The target is 5-carboxymethyl-2-hydroxymuconate isomerase from Alphaproteobacteria, or possibly one domain of it.

Target sequence: MPHFIVEYSRSLETDAKHADLMAAAHEVAVASGQFGEADIKVRLYPVDHALVAGNAAATLHITIYLLSGRDQPTKKALTSALVKRFEGLVPSAKSISANAIDMDRETYSKISR

Starting design, a 63-residue minibinder: VSRFSSFSREEIEILKELSRSRIRQLERRLAERAAAGIPESDAETDEIRAELSRARSTYAELQ

Predicted starting complex, target first:
């Protein structure tokens, strides 16, 4: 059920391959103990243009969509672990950030094969 | 060699607390369900037990 959306400046591909970016988010999610591994989804969204403080610069942001019910310290620790992991992986990024958004259980639908 | 051996000590400390916090949450949920008289064979209780087993395995691997 959790979705990790990694929006990143395409130029950061000189720092890390796509597989490394996806594995970073996936392995943090597994190691957190918060989710069953089979439920974890990671998607990359490369972006061609970004501003940081009004200047062209590379950035990376992870949004976590997860089902509601976890407390704020838990979500904060999860986003902190992601930022720490990506800090080492993409040193060229001017800004690295993450946030968590609760999904409404009553409107969430999926299939898994 | 641990699956998580590439994580730094600082990352492992954050992840250990996350994983332990999950274990405590799941243990409380099982205790509450038992106190409420929900049968051991309840399907939702079985799902919680499976989650707890996975969380414990992950926590052990972070050691």
């Amino acid at each position: 059920m959790p979705h990790f959306i990694v929006e990143y400046s395409r130029s950061l591909e000189t720092d890390a391959k796509h597989a490394d970016l996806m594995a970073a988010a996936h392995e943090v999610a597994v190691a957190s103990g918060q989710f069953g591994e089979a439920d974890i989804k990671v998607r990359l969204y490369p972006v061609d243009h970004a501003l940081v403080a009004g200047n062209a610069a590379a950035t990376l942001h992870i949004t976590i969509y997860l089902l509601s019910g976890r407390d704020q310290p838990t979500k904060k620790a999860l986003t902190s672990a992601l930022v720490k992991r990506f800090e080492g992986l993409v040193p060229s990024a001017k800004s690295i950030s993450a946030n968590a958004i609760d999904m409404d259980r009553e409107t969430y639908s999926k299939i898994s094969r | 060699v641990s699956r998580f051996s590439s994580f730094s000590r600082e990352e492992i400390e954050i992840l250990k607390e996350l994983s332990r916090s999950r274990i405590r949450q799941l243990e409380r949920r099982l205790a509450e369900r038992a106190a409420a008289g929900i049968p051991e064979s309840d399907a939702e209780t079985d799902e919680i037990r499976a989650e707890l087993s996975r969380a414990r395995s992950t926590y052990a691997e972070l050691q």

The site spans two helical stretches of the target, H26 to S32 and T74 to R85, along with E37 and loop residues including G33, Q34, F35 and R70. The binder faces it with an opening loop and two helices. All complexes here are computer models, and all binding outcomes are predictions rather than measurements. Each mutant is compared with the parent, the best design so far, and substituted positions are always the binder's.

## Position 38

Q: I to E at position 38 changes a loop residue with no steady target contact. Is the mutant expected to keep, gain or lose binding?

A: It is likely to keep it, and the parent stays. The glutamate also makes no lasting contact, which probably explains the tolerance.

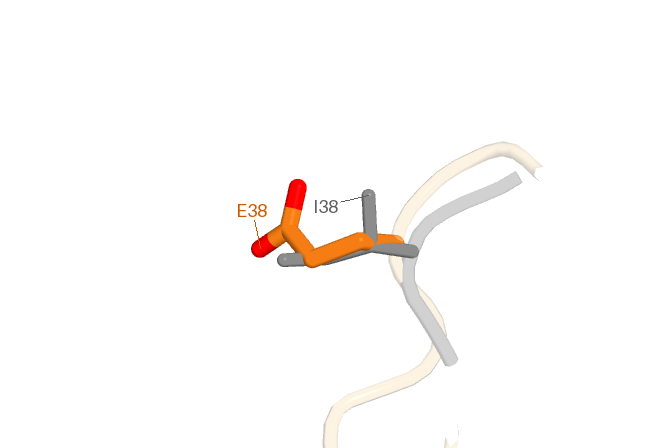
I to E at position 38, with no target residue close enough to draw; close-ups show old side chains gray, new ones orange and target residues blue. Dashes in these pictures mark polar contacts in a single prediction; the text follows the consensus of the predictions, so the two can differ.

## Position 19

Q: S to A at position 19 alters a helix 1 residue whose backbone hydrogen-bonds to that of target S32. How does the mutant stack up against the parent?

A: Ahead in predicted binding, so it becomes the parent. The backbone bond remains, and the contacts don't explain the gain. Alanine favors helices and may steady this one.

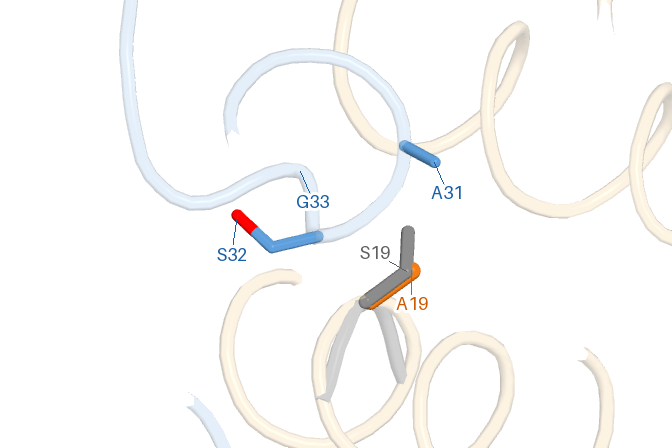
S to A at position 19, with target A31, S32 and G33.

## Asparagine at 22

Q: R to N at position 22 replaces a helix 1 arginine that rests against target G33 and Q34, near the like charge of R70. Does the modelled complex tighten or loosen?

A: It loosens greatly, and no reliable placement emerges. Asparagine removes the possible repulsion but may be too short to cover the target's loop.

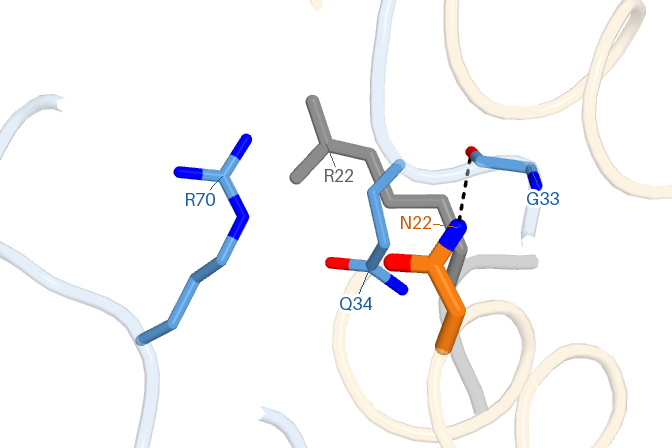
R to N at position 22, with target G33, Q34 and R70.

## Positions 3 and 54

Q: This mutant has R to N at both positions 3 and 54. In the opening loop, R3 forms salt bridges with target E27 and E37 and touches V30; in helix 2, R54 grazes target G36. Would this mature affinity?

A: No, predicted affinity erodes. N3 holds no steady contact, N54 brushes target F35, and binder E11 loses its salt bridge to target R85. The missing bridges are plausible causes, though neither substitution is tested alone.

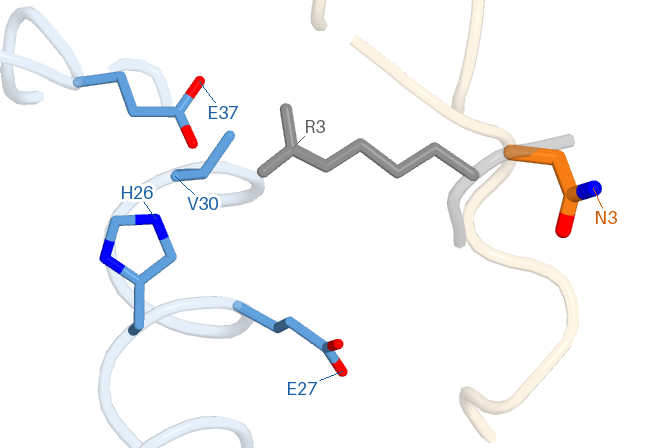
R to N at position 3, with target H26, E27, V30 and E37.

## Positions 4 and 18

Q: F to I at position 4 comes with L to F at position 18. The loop's F4 lies on target V30 and A31. In helix 1, L18 nestles among target S32, Q34, T74, A77 and L78, with a backbone hydrogen bond to Q34. Is binding strengthened, weakened or preserved?

A: Greatly weakened, by this estimate, with no dependable pose. A ring may crowd the leucine's niche, or isoleucine may cover too little at position 4.

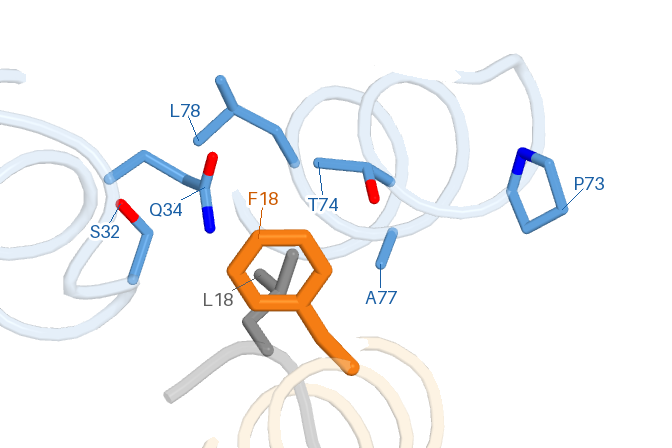
L to F at position 18, with target S32, Q34, T74, A77 and L78.

## Isoleucine at 22

Q: R to I at position 22 puts a branched hydrocarbon where arginine meets target G33 and Q34. Should the mutant keep, gain or lose binding?

A: It is likely to lose a great deal, and its position on the target is uncertain. Like asparagine, isoleucine lacks arginine's reach and charge, and either may matter.

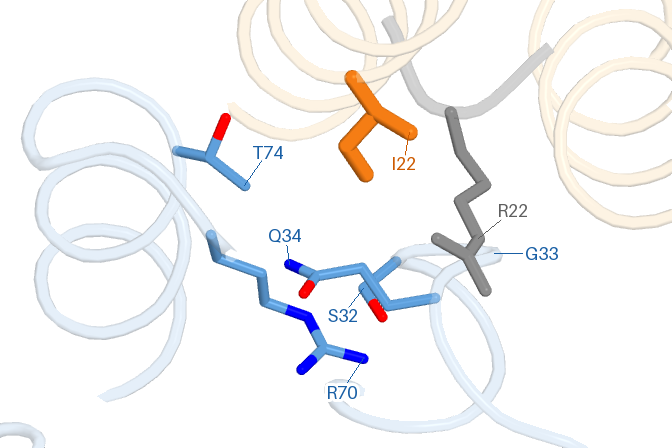
R to I at position 22, with target G33, Q34 and R70.

## Position 3

Q: R to D at position 3 reverses the charge that pairs with target E27 and E37. How does this mutant compare with the parent?

A: Far behind in predicted binding, without a convincing docked arrangement. Aspartate probably turns attraction to the two glutamates into repulsion.

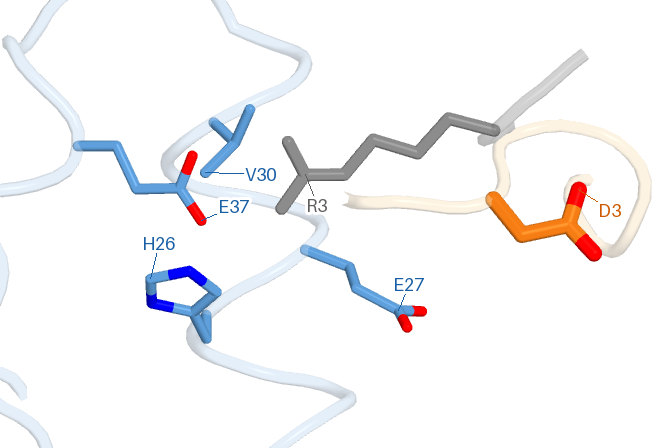
R to D at position 3, with target E27, V30 and E37.

## Positions 15 and 62

Q: L to F at position 15 accompanies L to A at position 62. L15 in helix 1 contacts target A31 and S32, and L62 in helix 2 contacts A31. Is the modelled complex tighter or looser?

A: Much looser, and the model cannot place the binder with confidence. Crowding at 15 or lost packing at 62 could be responsible.

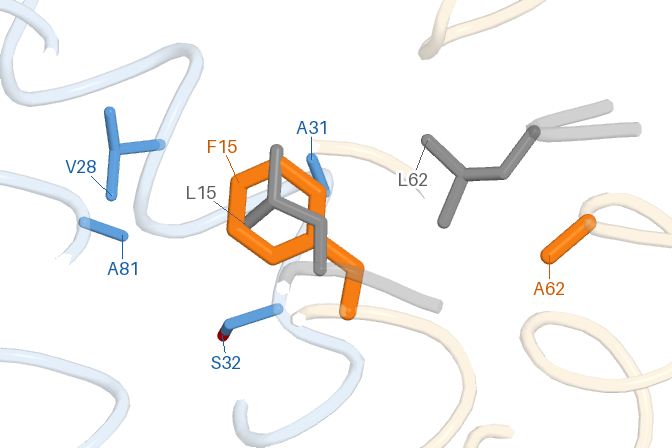
L to F at position 15 and L to A at position 62, with target A31 and S32.

## Position 11

Q: E to A at position 11 trims a helix 1 glutamate that leans on target K84 and R85, forming a salt bridge with R85 and a hydrogen bond to its backbone. Is this an affinity-maturing change?

A: No, computed affinity falls. Alanine only skims target A81 and K84. Binder F4, I14 and L15 gain packing, but S6 and L18 lose backbone hydrogen bonds and F7 leaves target A31. The glutamate seems to hold the wider interface in register.

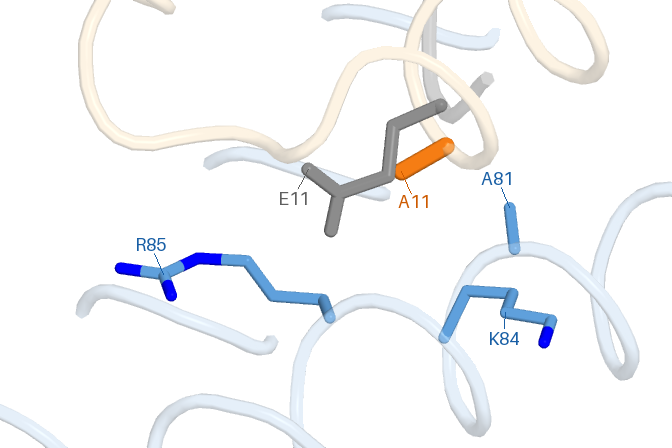
E to A at position 11, with target A81, K84 and R85.

## Leucine at 22

Q: R to L at position 22 offers a helix-friendly replacement for the arginine lying along target G33 and Q34. What is the best estimate for binding?

A: It is predicted to weaken sharply, with no settled pose. Three shorter, neutral replacements now fare alike, suggesting that arginine's length or charged tip outweighs any repulsion from target R70.

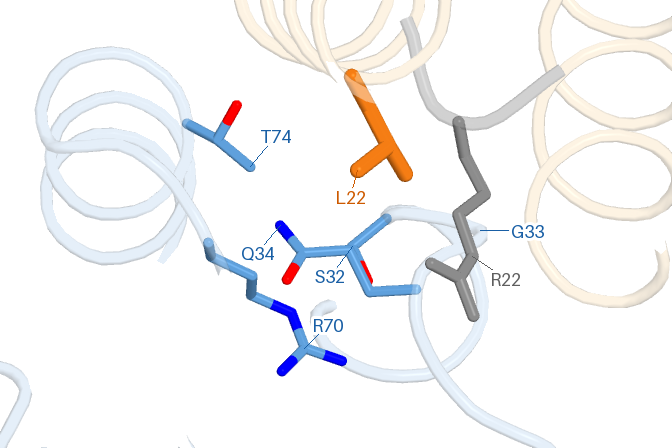
R to L at position 22, with target G33, Q34 and R70.

## Position 58

Q: T to I at position 58 changes a helix 2 residue that touches target A31. Is binding expected to hold, rise or fall?

A: It is likely to rise, and this mutant becomes the parent. I58 reaches target G33 as well as A31, although binder R3 slips off target V30. A larger nonpolar side chain probably covers these small residues better.

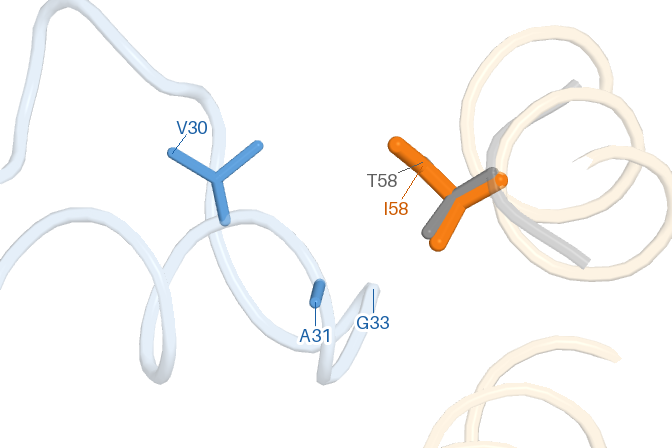
T to I at position 58, with target V30, A31 and G33.

## Positions 10 and 11

Q: E to D at position 10 joins E to Y at position 11. In helix 1, E10 sits against target K84, while E11 touches K84 and bonds with R85. Where does the mutant stand against the parent?

A: Far behind in the prediction, with no trustworthy pose. Tyrosine gives up the charge facing target R85 and adds bulk, though the shorter acid at 10 may contribute.

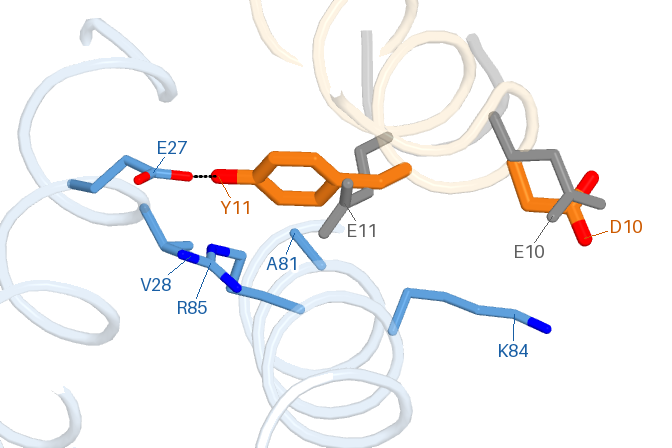
E to D at position 10 and E to Y at position 11, with target K84 and R85.

## Positions 14 and 58

Q: I to L at position 14 is paired with I to T at position 58. I14 in helix 1 covers target A77, A81 and K84, while I58 covers A31 and G33. Does the modelled complex tighten or loosen?

A: It loosens. L14 retains only target A81, while T58 still meets both partners. Reversing the earlier gain at 58 probably costs something, so the leucine's share is unclear.

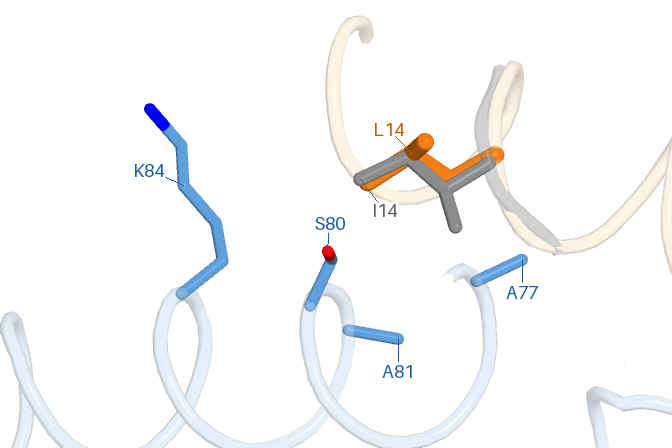
I to L at position 14, with target A77, A81 and K84.

## Position 45

Q: T to N at position 45 alters a helix 2 residue that makes no regular contact with the target. Would affinity mature?

A: No, predicted affinity stays flat, and the parent is retained. Asparagine likewise stays clear of the interface.

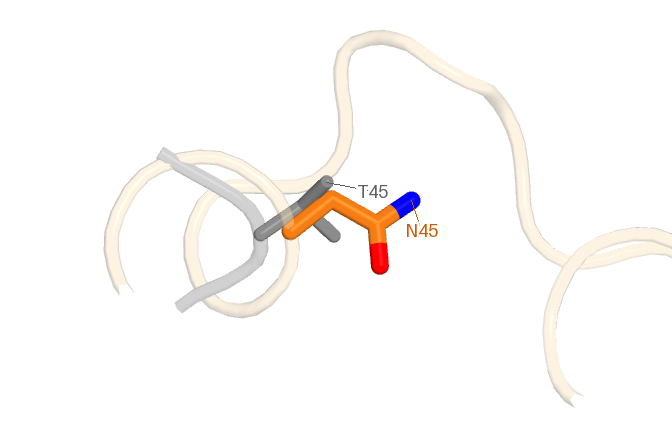
T to N at position 45, with no target residue in range.

## Position 7

Q: F to Y at position 7 adds a hydroxyl to a loop ring seated among target E27, V28, A31 and R85. Does this strengthen, weaken or preserve binding?

A: It weakens it greatly, by this estimate. Y7 hydrogen-bonds to target E27 and keeps R85, but leaves V28 and A31. Binder R3 loses both salt bridges, and F4 loses target V30. Accommodating the hydroxyl apparently displaces the loop, costing more than one hydrogen bond repays.

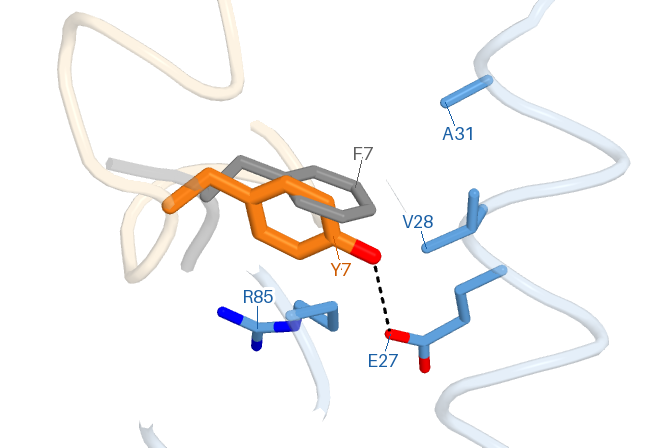
F to Y at position 7, with target E27, V28, A31 and R85.

## Positions 51 and 54

Q: E to D at position 51 comes with R to N at position 54, both in helix 2. E51 has no stable target contact, and R54 just reaches target G36. Is the mutant expected to keep, gain or lose binding?

A: It is likely to gain, and becomes the parent. D51 remains out of contact, while N54 hydrogen-bonds to the backbone of target F35. That bond may explain the gain, but the substitutions are not separated, and N54 lacks it in the earlier mutant carrying N3.

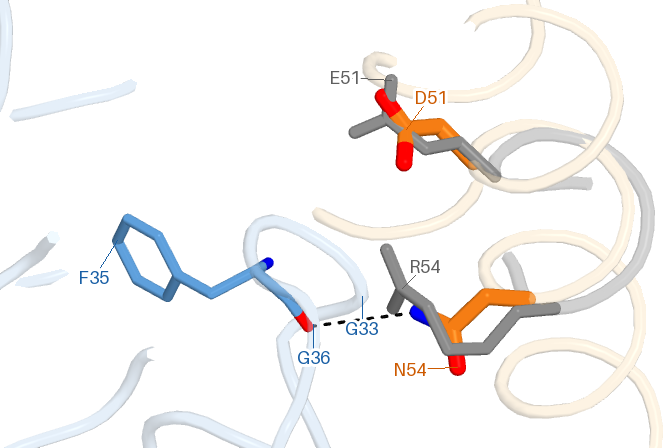
E to D at position 51 and R to N at position 54, with target G33, F35 and G36.

## Position 24

Q: R to E at position 24 flips the charge of a helix 1 residue with no persistent target contact. How does the mutant measure up?

A: Roughly level in predicted binding, so the parent stays. E24 finds no partner either, and binder I14 picks up target K84 without evident benefit.

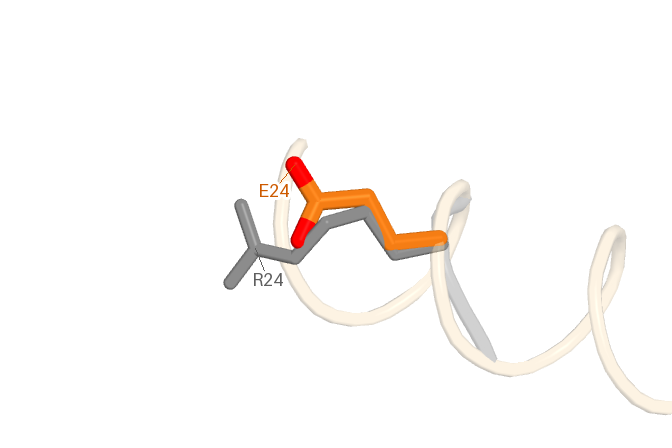
R to E at position 24, with no target residue near enough to show.

## What the target wants

The best design carries S to A at position 19, E to D at 51, R to N at 54 and T to I at 58. Its predicted binding is far better than the start's, with a confidently modelled interface.

Final sequence: VSRFSSFSREEIEILKELARSRIRQLERRLAERAAAGIPESDAETDEIRADLSNARSIYAELQ

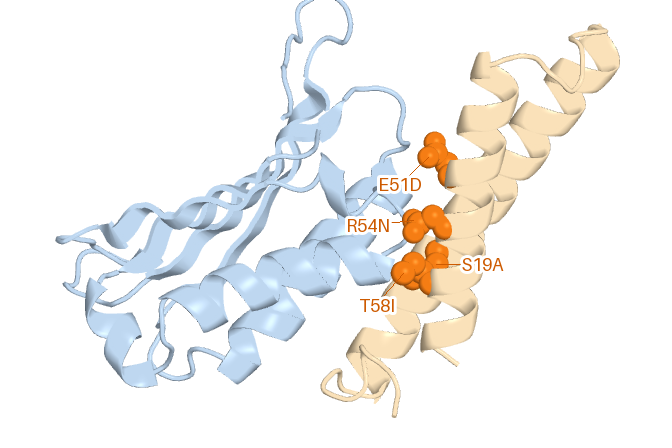
The final complex, with the target pale blue, the binder pale orange and side chains that differ from the start as orange spheres.

The predictions favor a nonpolar center flanked by complementary charges. Binder F7 and I58 cover the patch around target A31, and A19 suits the close approach to S32. F4, I14, L15 and L18 complete the packing and are best retained, though they are changed only in paired substitutions. At the edges, the models prefer arginine at 3 for target E27 and E37, glutamate at 11 for R85, and arginine at 22 along G33 and Q34. N54, together with D51, offers a hydrogen bond to the target's F35 backbone.

The predictions argue against an acid at 3, a hydroxyl on the ring at 7, loss of the glutamate at 11, and shorter neutral residues at 22. Larger rings at 15 and 18 are suspect. Positions 24, 38 and 45, away from the interface, tolerate the substitutions tried.